# Editing a minibinder against a bacterial STAS/SEC14 protein

The target was a bacterial STAS/SEC14 domain-containing protein.

Target sequence, possibly one domain of the protein: MIDLIDIGIDDALAFRVEGSITKDEMTTVLNHAREKIEAHDTIVLFEQIDSFGSVEMGALVEEFKYLFEVGISNIRKAAVLTDKKWVTKVVALEDKVFKSIEMKCFPISEREAAIAFLREA

Starting binder: SRAVRRLLRRARRAARAYRELAEEVLREAEALDPGDEEEREEAEELRYGSRILALFSEYLEIAEEMVTEENQ

Structure prediction before any mutation:
Amino acid sequence: MIDLIDIGIDDALAFRVEGSITKDEMTTVLNHAREKIEAHDTIVLFEQIDSFGSVEMGALVEEFKYLFEVGISNIRKAAVLTDKKWVTKVVALEDKVFKSIEMKCFPISEREAAIAFLREA
Amino acid sequence: SRAVRRLLRRARRAARAYRELAEEVLREAEALDPGDEEEREEAEELRYGSRILALFSEYLEIAEEMVTEENQ
């Protein structure tokens, strides 16, 4: 499940993940991302990972098409909120791989610190 | 196109990186003490994470093939 959430930042795409991700959920989130990028040119990400399950193949295909269509350079910063140790290792890897994005991981309880990080220029 | 080929090369590199991380996470789980309850629970979580990372790497490779077919 992916739910869009409001963190009070106009150029932010914010969502929460719990369990499995479907193609339709991914498509909805990616459409919202396109709208934000069209309005603001570049965006920040707020990603809360409560739990992570399976991902439908259609969801992965949609994510890949999104990266092809809009390019990853439209994302300036990403805050990932999680209490899972293996997810923090994923964020560390992605920060090295996607050098154009400043990424930081936070405990789920530190929502305000994550928002403050996204607001920094 | 050139942009598509660049994206596909980045996807392949990322899939390899996720697979290598899955192996690292698994080795960390195996190094924990099964006689310690807290470490045993941590090891189970790391093994789960390793399986998810390996699956994600495989799915990324499949998505890459589907994009290649759509652009032929």

All structures and changes in binding described here were predicted by computation, and none was confirmed by measurement.

## The middle of helix 2 and the end of helix 1

The first step was L55→N, in the binder's second helix, where the leucine had no consistent contact with the target. The edit was predicted to be beneficial for binding relative to the start, and it became the running best. The asparagine found no steady partner either, but binder A63 now met target L60, and binder E64 met target F64. The helix may have settled a little differently, though the contacts at position 55 did not explain the gain.

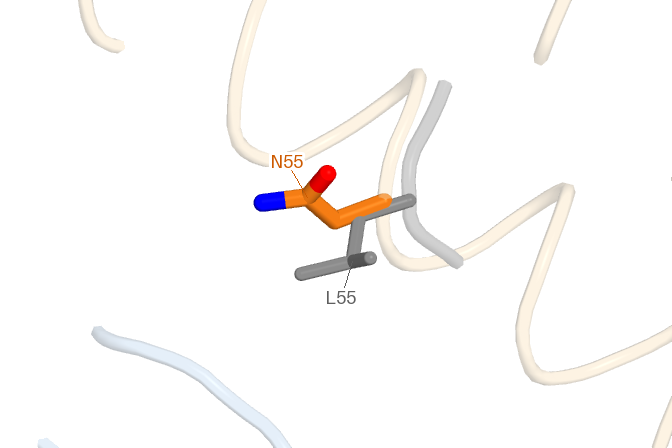
L55→N, with the old side chain in gray and the new one in orange; target residues, otherwise blue, are too distant to be drawn. Throughout, dashed lines are the polar contacts of just the one model drawn; only those that persist from model to model count as bonds in the text.

Next came E28→Q in helix 1, replacing a glutamate that formed a salt bridge with target K89. With this edit applied, predicted binding was reduced, and the glutamate stayed. The variant could not be placed on the target with confidence. Glutamine is close to glutamate in size but uncharged, so the lost attraction to lysine was the likely cause.

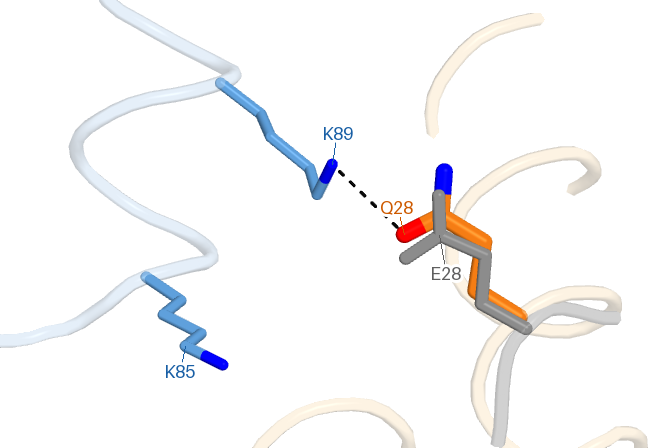
E28→Q beside target K85 and K89.

Y59→F removed the hydroxyl from a helix 2 tyrosine that rested against target M57 and L60. The computed call was that binding was flat, so the edit was not kept. Phenylalanine retained those neighbors and added target V61 and F64, while binder V4, A11 and I62 lost contacts and binder E45 and Y48 gained some. The hydroxyl apparently mattered little.

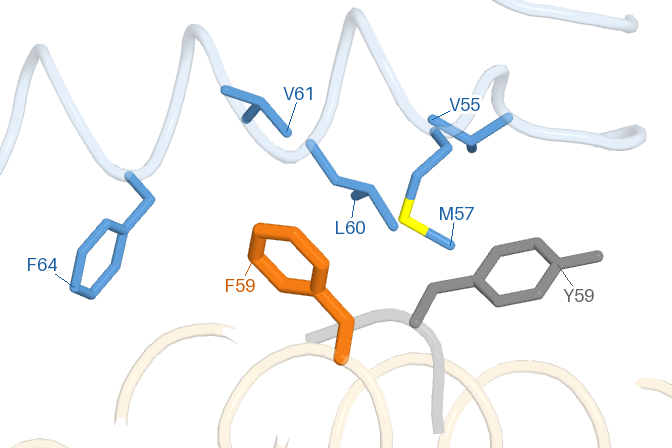
Y59→F among target M57, L60, V61 and F64.

E28→F put an aromatic ring in place of the glutamate paired with target K89. The model suggested that this left affinity far lower than before, and the running best was unchanged. No reliable bound structure emerged. As with glutamine, the charge was gone, and a bulky hydrophobic ring probably suited the nearby lysines even less.

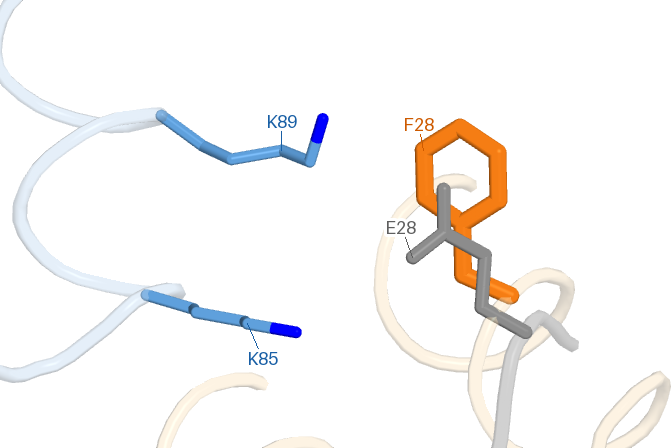
E28→F near target K85 and K89.

## Around the target's W86 and V90

L53→I changed a helix 2 leucine that lay against target W86 and V90. Relative to the running best, this was predicted to be strongly beneficial for binding, and it was carried forward.

Isoleucine touched the same target residues. Around it, binder E45 gained contact with target W86, and binder Y48 and F56 with target F52, while binder A63 parted from target L60. Isoleucine has the same atoms as leucine but branches closer to the backbone, and that shape may have seated this stretch of helix more snugly.

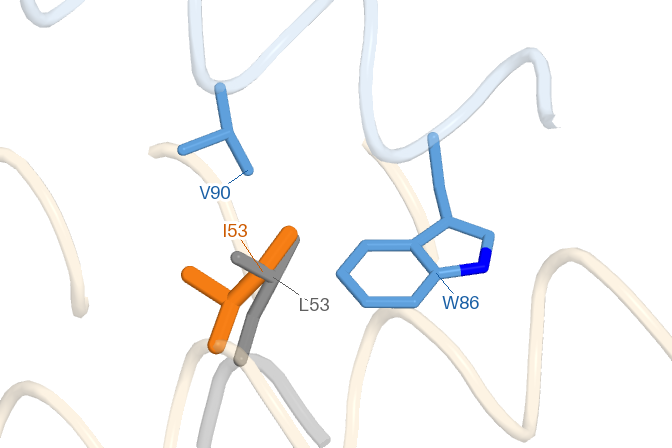
L53→I against target W86 and V90.

L21→W enlarged a helix 1 leucine nestled among target K89, V90 and L93. With the edit applied, binding was expected to be greatly reduced, and it was discarded. The modelling gave no trustworthy arrangement of the complex, so there were no new contacts to inspect. Plausibly, tryptophan's rigid double ring was too large for the space that leucine filled.

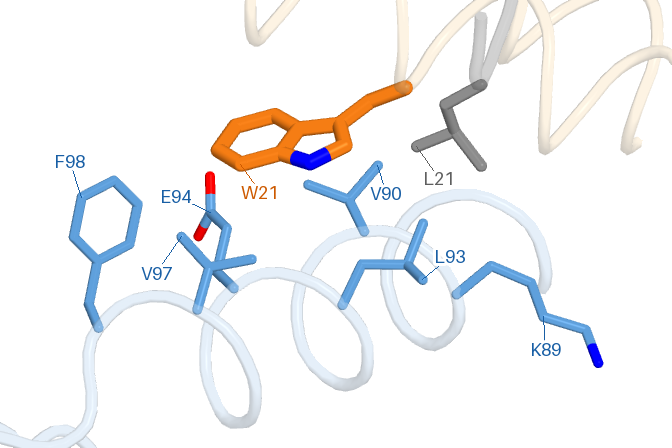
L21→W with target K89, V90, L93, E94, V97 and F98.

## Along the target's F52 loop and the following helix

Y59→A cut the tyrosine lying on target M57 and L60 down to a methyl group. Here the prediction was that binding went up, making this the new running best.

Alanine touched target L60, V61 and F64. Binder A11 also reached target F68, binder Y18 reached target F64, and binder Y48 hydrogen-bonded to the backbone of target G53, although binder M66 lost target V61. Since phenylalanine had made no clear difference earlier, removing the ring probably allowed the helices to approach more closely.

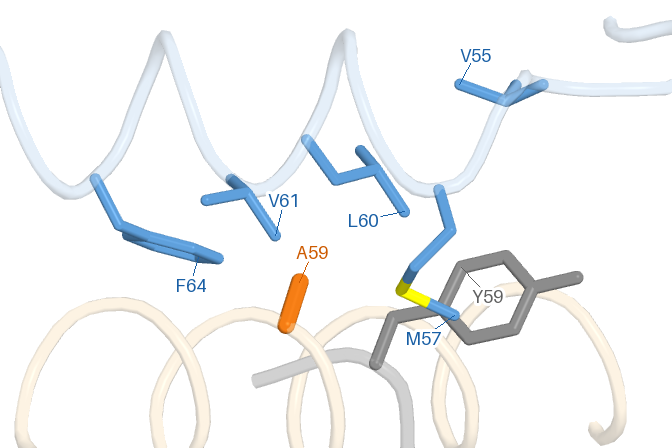
Y59→A facing target M57, L60, V61 and F64.

Y48→R replaced a helix 2 tyrosine that leaned on target F52 and G53 and hydrogen-bonded to that loop's backbone from F52 to S54. The model suggested that affinity stayed about where it was, and tyrosine was retained. Arginine only grazed target F52. Losing so much contact at so little cost was not something the structures explained.

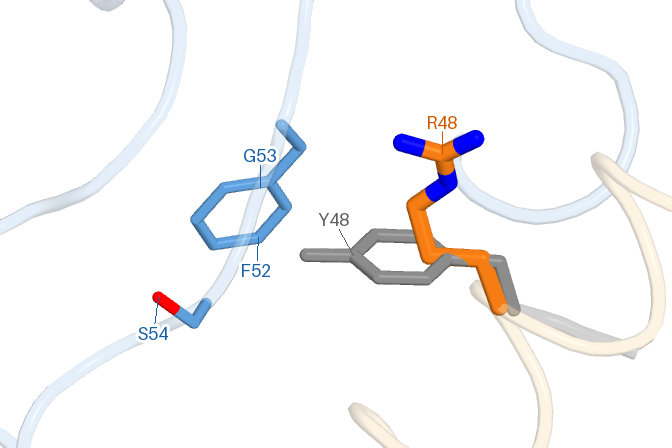
Y48→R at the target loop of F52, G53 and S54.

By now binder N55 was touching target M57, and the next step was N55→Y. Against the running best, this was predicted to be neutral for binding, and it was not adopted. Tyrosine reached target L60 as well as M57, while binder Y48 gained contact with target W86 and lost its hydrogen bond to target S54. The extra surface seemed to bring no net benefit.

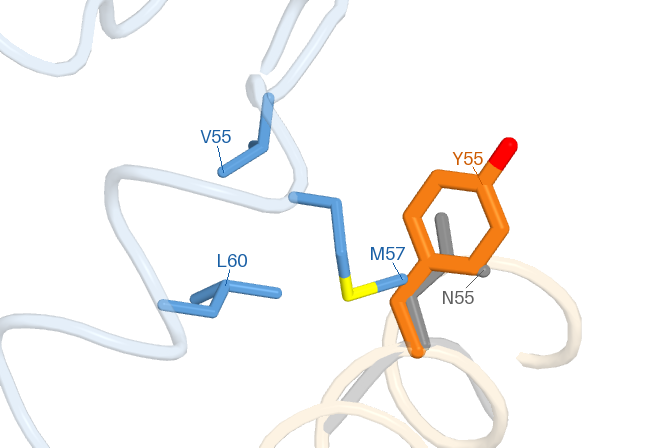
N55→Y beside target V55, M57 and L60.

N55→D gave the same asparagine, next to target M57, a negative charge. With this edit applied, modelled binding was maintained, and asparagine again stayed. Aspartate kept the methionine contact. That an amide, an acid and an aromatic ring fared alike suggested a tolerant position at the rim of the interface.

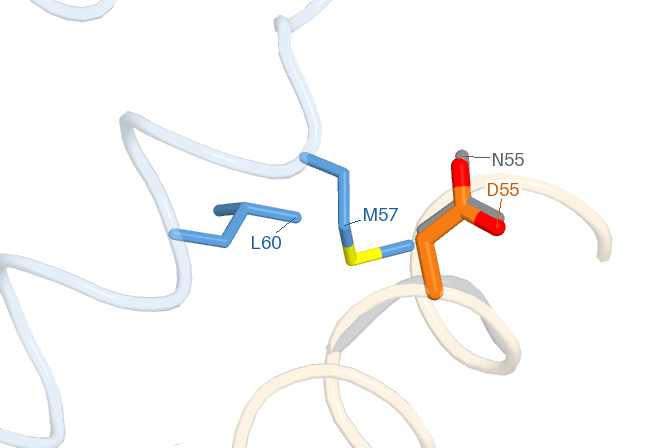
N55→D next to target M57 and L60.

## Helix 1 against the target's K85 to E94

E28→F was then tried on the updated running best, in which the glutamate formed salt bridges with target K85 and K89. The computed call was that binding went down, and the edit was dropped. This time the ring could be seen lying against target K89. It could touch the lysine's carbon chain but could not form a salt bridge, which again pointed to charge as the need here.

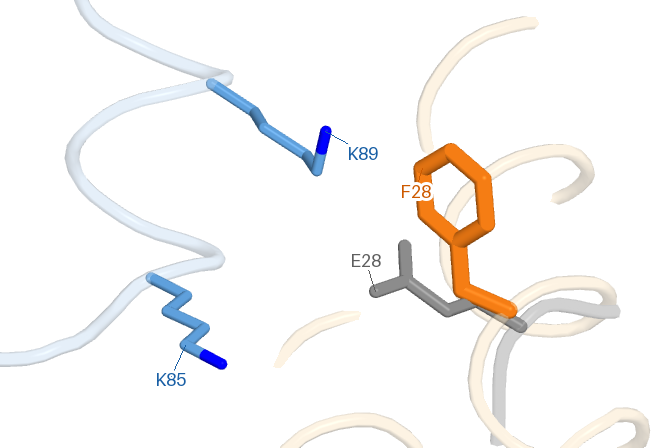
E28→F in the later design, with target K85 and K89.

Y18→R swapped out a helix 1 tyrosine that contacted target F64, L93 and E94 and hydrogen-bonded to that glutamate. The model suggested that this left affinity lower than before, so tyrosine remained.

Arginine merely brushed target L93 and V97 and formed no salt bridge with target E94. Binder V4 and L7 gained contacts, but binder A11 and A17 lost some, and binder E28 separated from target K85. A flexible, charged chain probably could not reproduce the ring's fit, even with an opposite charge nearby.

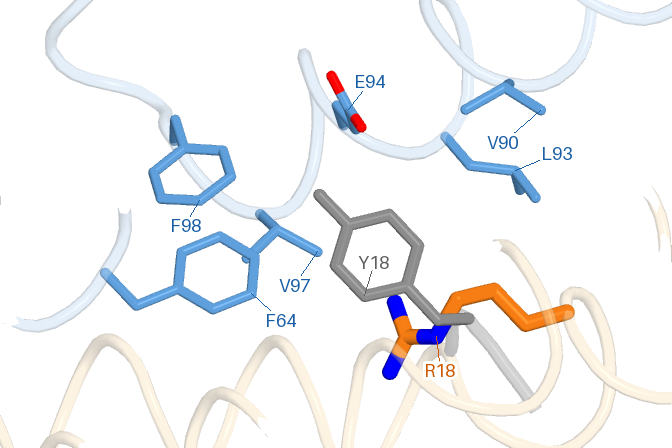
Y18→R among target F64, L93, E94 and V97.

## Around the target's F64 and F68

A63→V added bulk late in helix 2, where alanine touched target F64, K65 and F68. The edit was predicted to be beneficial for binding relative to the running best, and it was kept. Valine sat against target V61, F64 and K65. Binder L7 gained target E69 and binder R10 gained target F68, which binder V67 no longer reached. The added methyl groups likely filled spare room along the target helix.

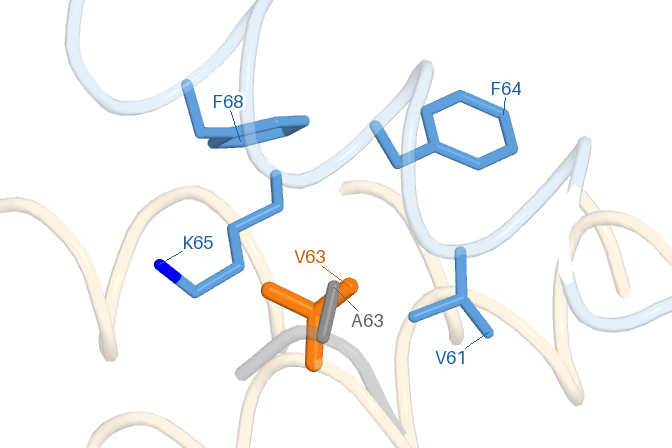
A63→V with target V61, F64, K65 and F68.

L60→F changed the binder's own L60, a helix 2 residue in contact with target F64 and F68. With the edit applied, binding was expected to be reduced, and leucine was retained. Phenylalanine kept those partners and extended to target F98, but binder L7 lost target E69 and binder Y18 lost target F64. The larger ring may have made its new contact at the expense of helix 1.

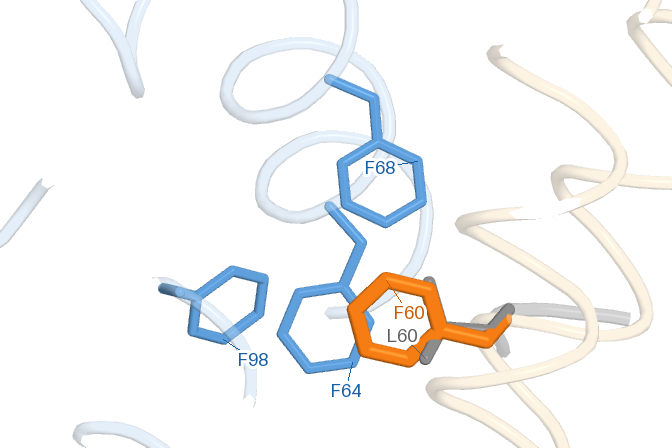
Binder L60→F among target F64, F68 and F98.

Y18→W offered a larger aromatic in place of the tyrosine that touched target F64, L93 and E94. The predicted call was that binding went sharply down, and the edit was set aside.

Tryptophan had the same neighbors but lacked the hydrogen bond to target E94. Contacts around target F68 were reshuffled, and binder F56 lost target F64. Both replacements at position 18 gave up that hydrogen bond, so tyrosine's advantage probably lay in a ring of suitable size carrying a well-placed hydroxyl.

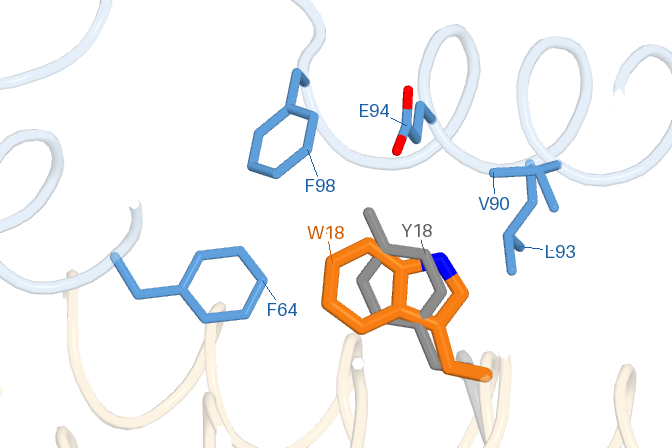
Y18→W facing target F64, V90, L93, E94 and F98.

## Helix 2 near the target's W86 and F52

G49→R introduced a long, charged side chain where a helix 2 glycine only just reached target W86. The model suggested that affinity ended up lower than before, and glycine stayed.

Arginine lay against target W86, but binder E28 lost its salt bridges to target K85 and K89, and binder L21 lost touch with the latter. Binder R13 also came near the like-charged target K99. Making room for the side chain may have shifted the binder away from its partners at K85 and K89.

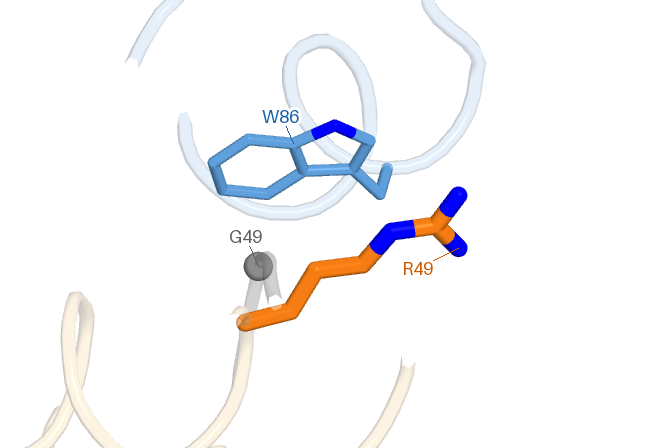
G49→R beside target W86.

F56→S removed a helix 2 ring that contacted target F52, L60 and F64. Relative to the running best, this was predicted to be neutral for binding, and it was not carried forward. Serine kept only target F64. Binder Y48 gained target W86, while binder I52 lost target F52 and binder E70 lost its salt bridge to target K65. The contacts did not account for this tolerance.

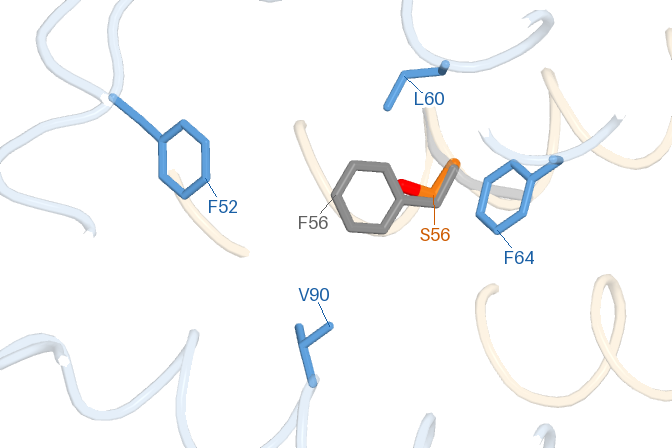
F56→S with target F52, L60, F64 and V90.

G49→N placed a modest, uncharged side chain at the glycine that skimmed target W86. With this edit applied, computed binding was reduced, and the running best stood. Asparagine made fuller contact with the tryptophan, but binder E28 and E42 lost their salt bridges to target K85, and binder E45 no longer rested on target K84. Because arginine had also disturbed this region, added bulk was a likelier cause than charge.

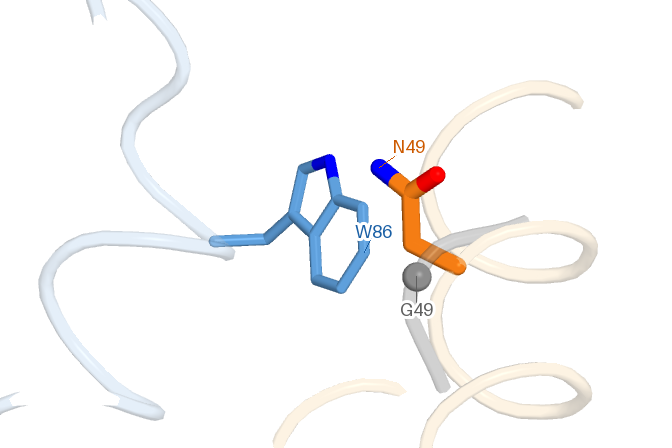
G49→N next to target W86.

## The whole interface

The best design overall carried L53→I, L55→N, Y59→A and A63→V. It was predicted to bind far better than the start, and its interface was modelled with confidence.

Final binder: SRAVRRLLRRARRAARAYRELAEEVLREAEALDPGDEEEREEAEELRYGSRIIANFSEALEIVEEMVTEENQ

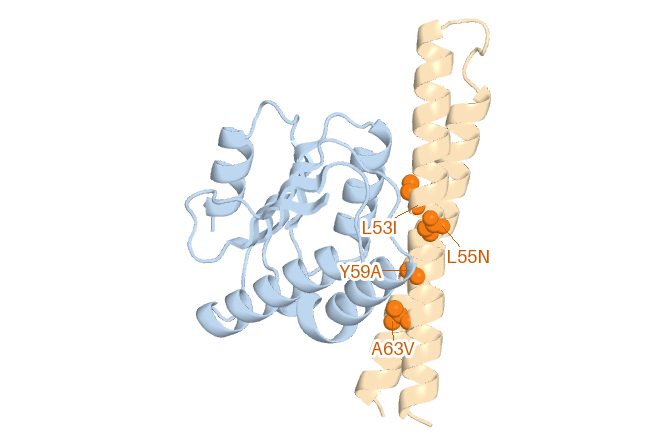
The final complex, with the target in pale blue, the binder in pale orange and side chains that differ from the start as orange spheres.

## What this target wants from a binder

The predictions favored a closely fitted hydrophobic center. On the binder's second helix, that meant isoleucine at 53 against target W86 and V90, a small alanine at 59 against target L60, V61 and F64, and valine at 63 against target V61, F64 and K65. Leucine was preferred to the aromatic tried at each of binder positions 21 and 60, and glycine at 49 appeared to leave needed room beside target W86.

They also favored specific polar partners on the first helix: tyrosine at 18, hydrogen-bonded to target E94, and glutamate at 28, paired with target K85 and K89. Binder E42 and E45 formed further salt bridges with target K85 and K84, respectively, though neither was edited. Binder positions 48, 55 and 56 accepted quite different side chains with little predicted change.

The things to avoid, by these predictions, were removing the negative charge at binder position 28, replacing the tyrosine at 18, and adding bulk at 21, 49 or 60. A larger side chain could touch more of the target and still lower predicted affinity, probably because it displaced useful contacts elsewhere.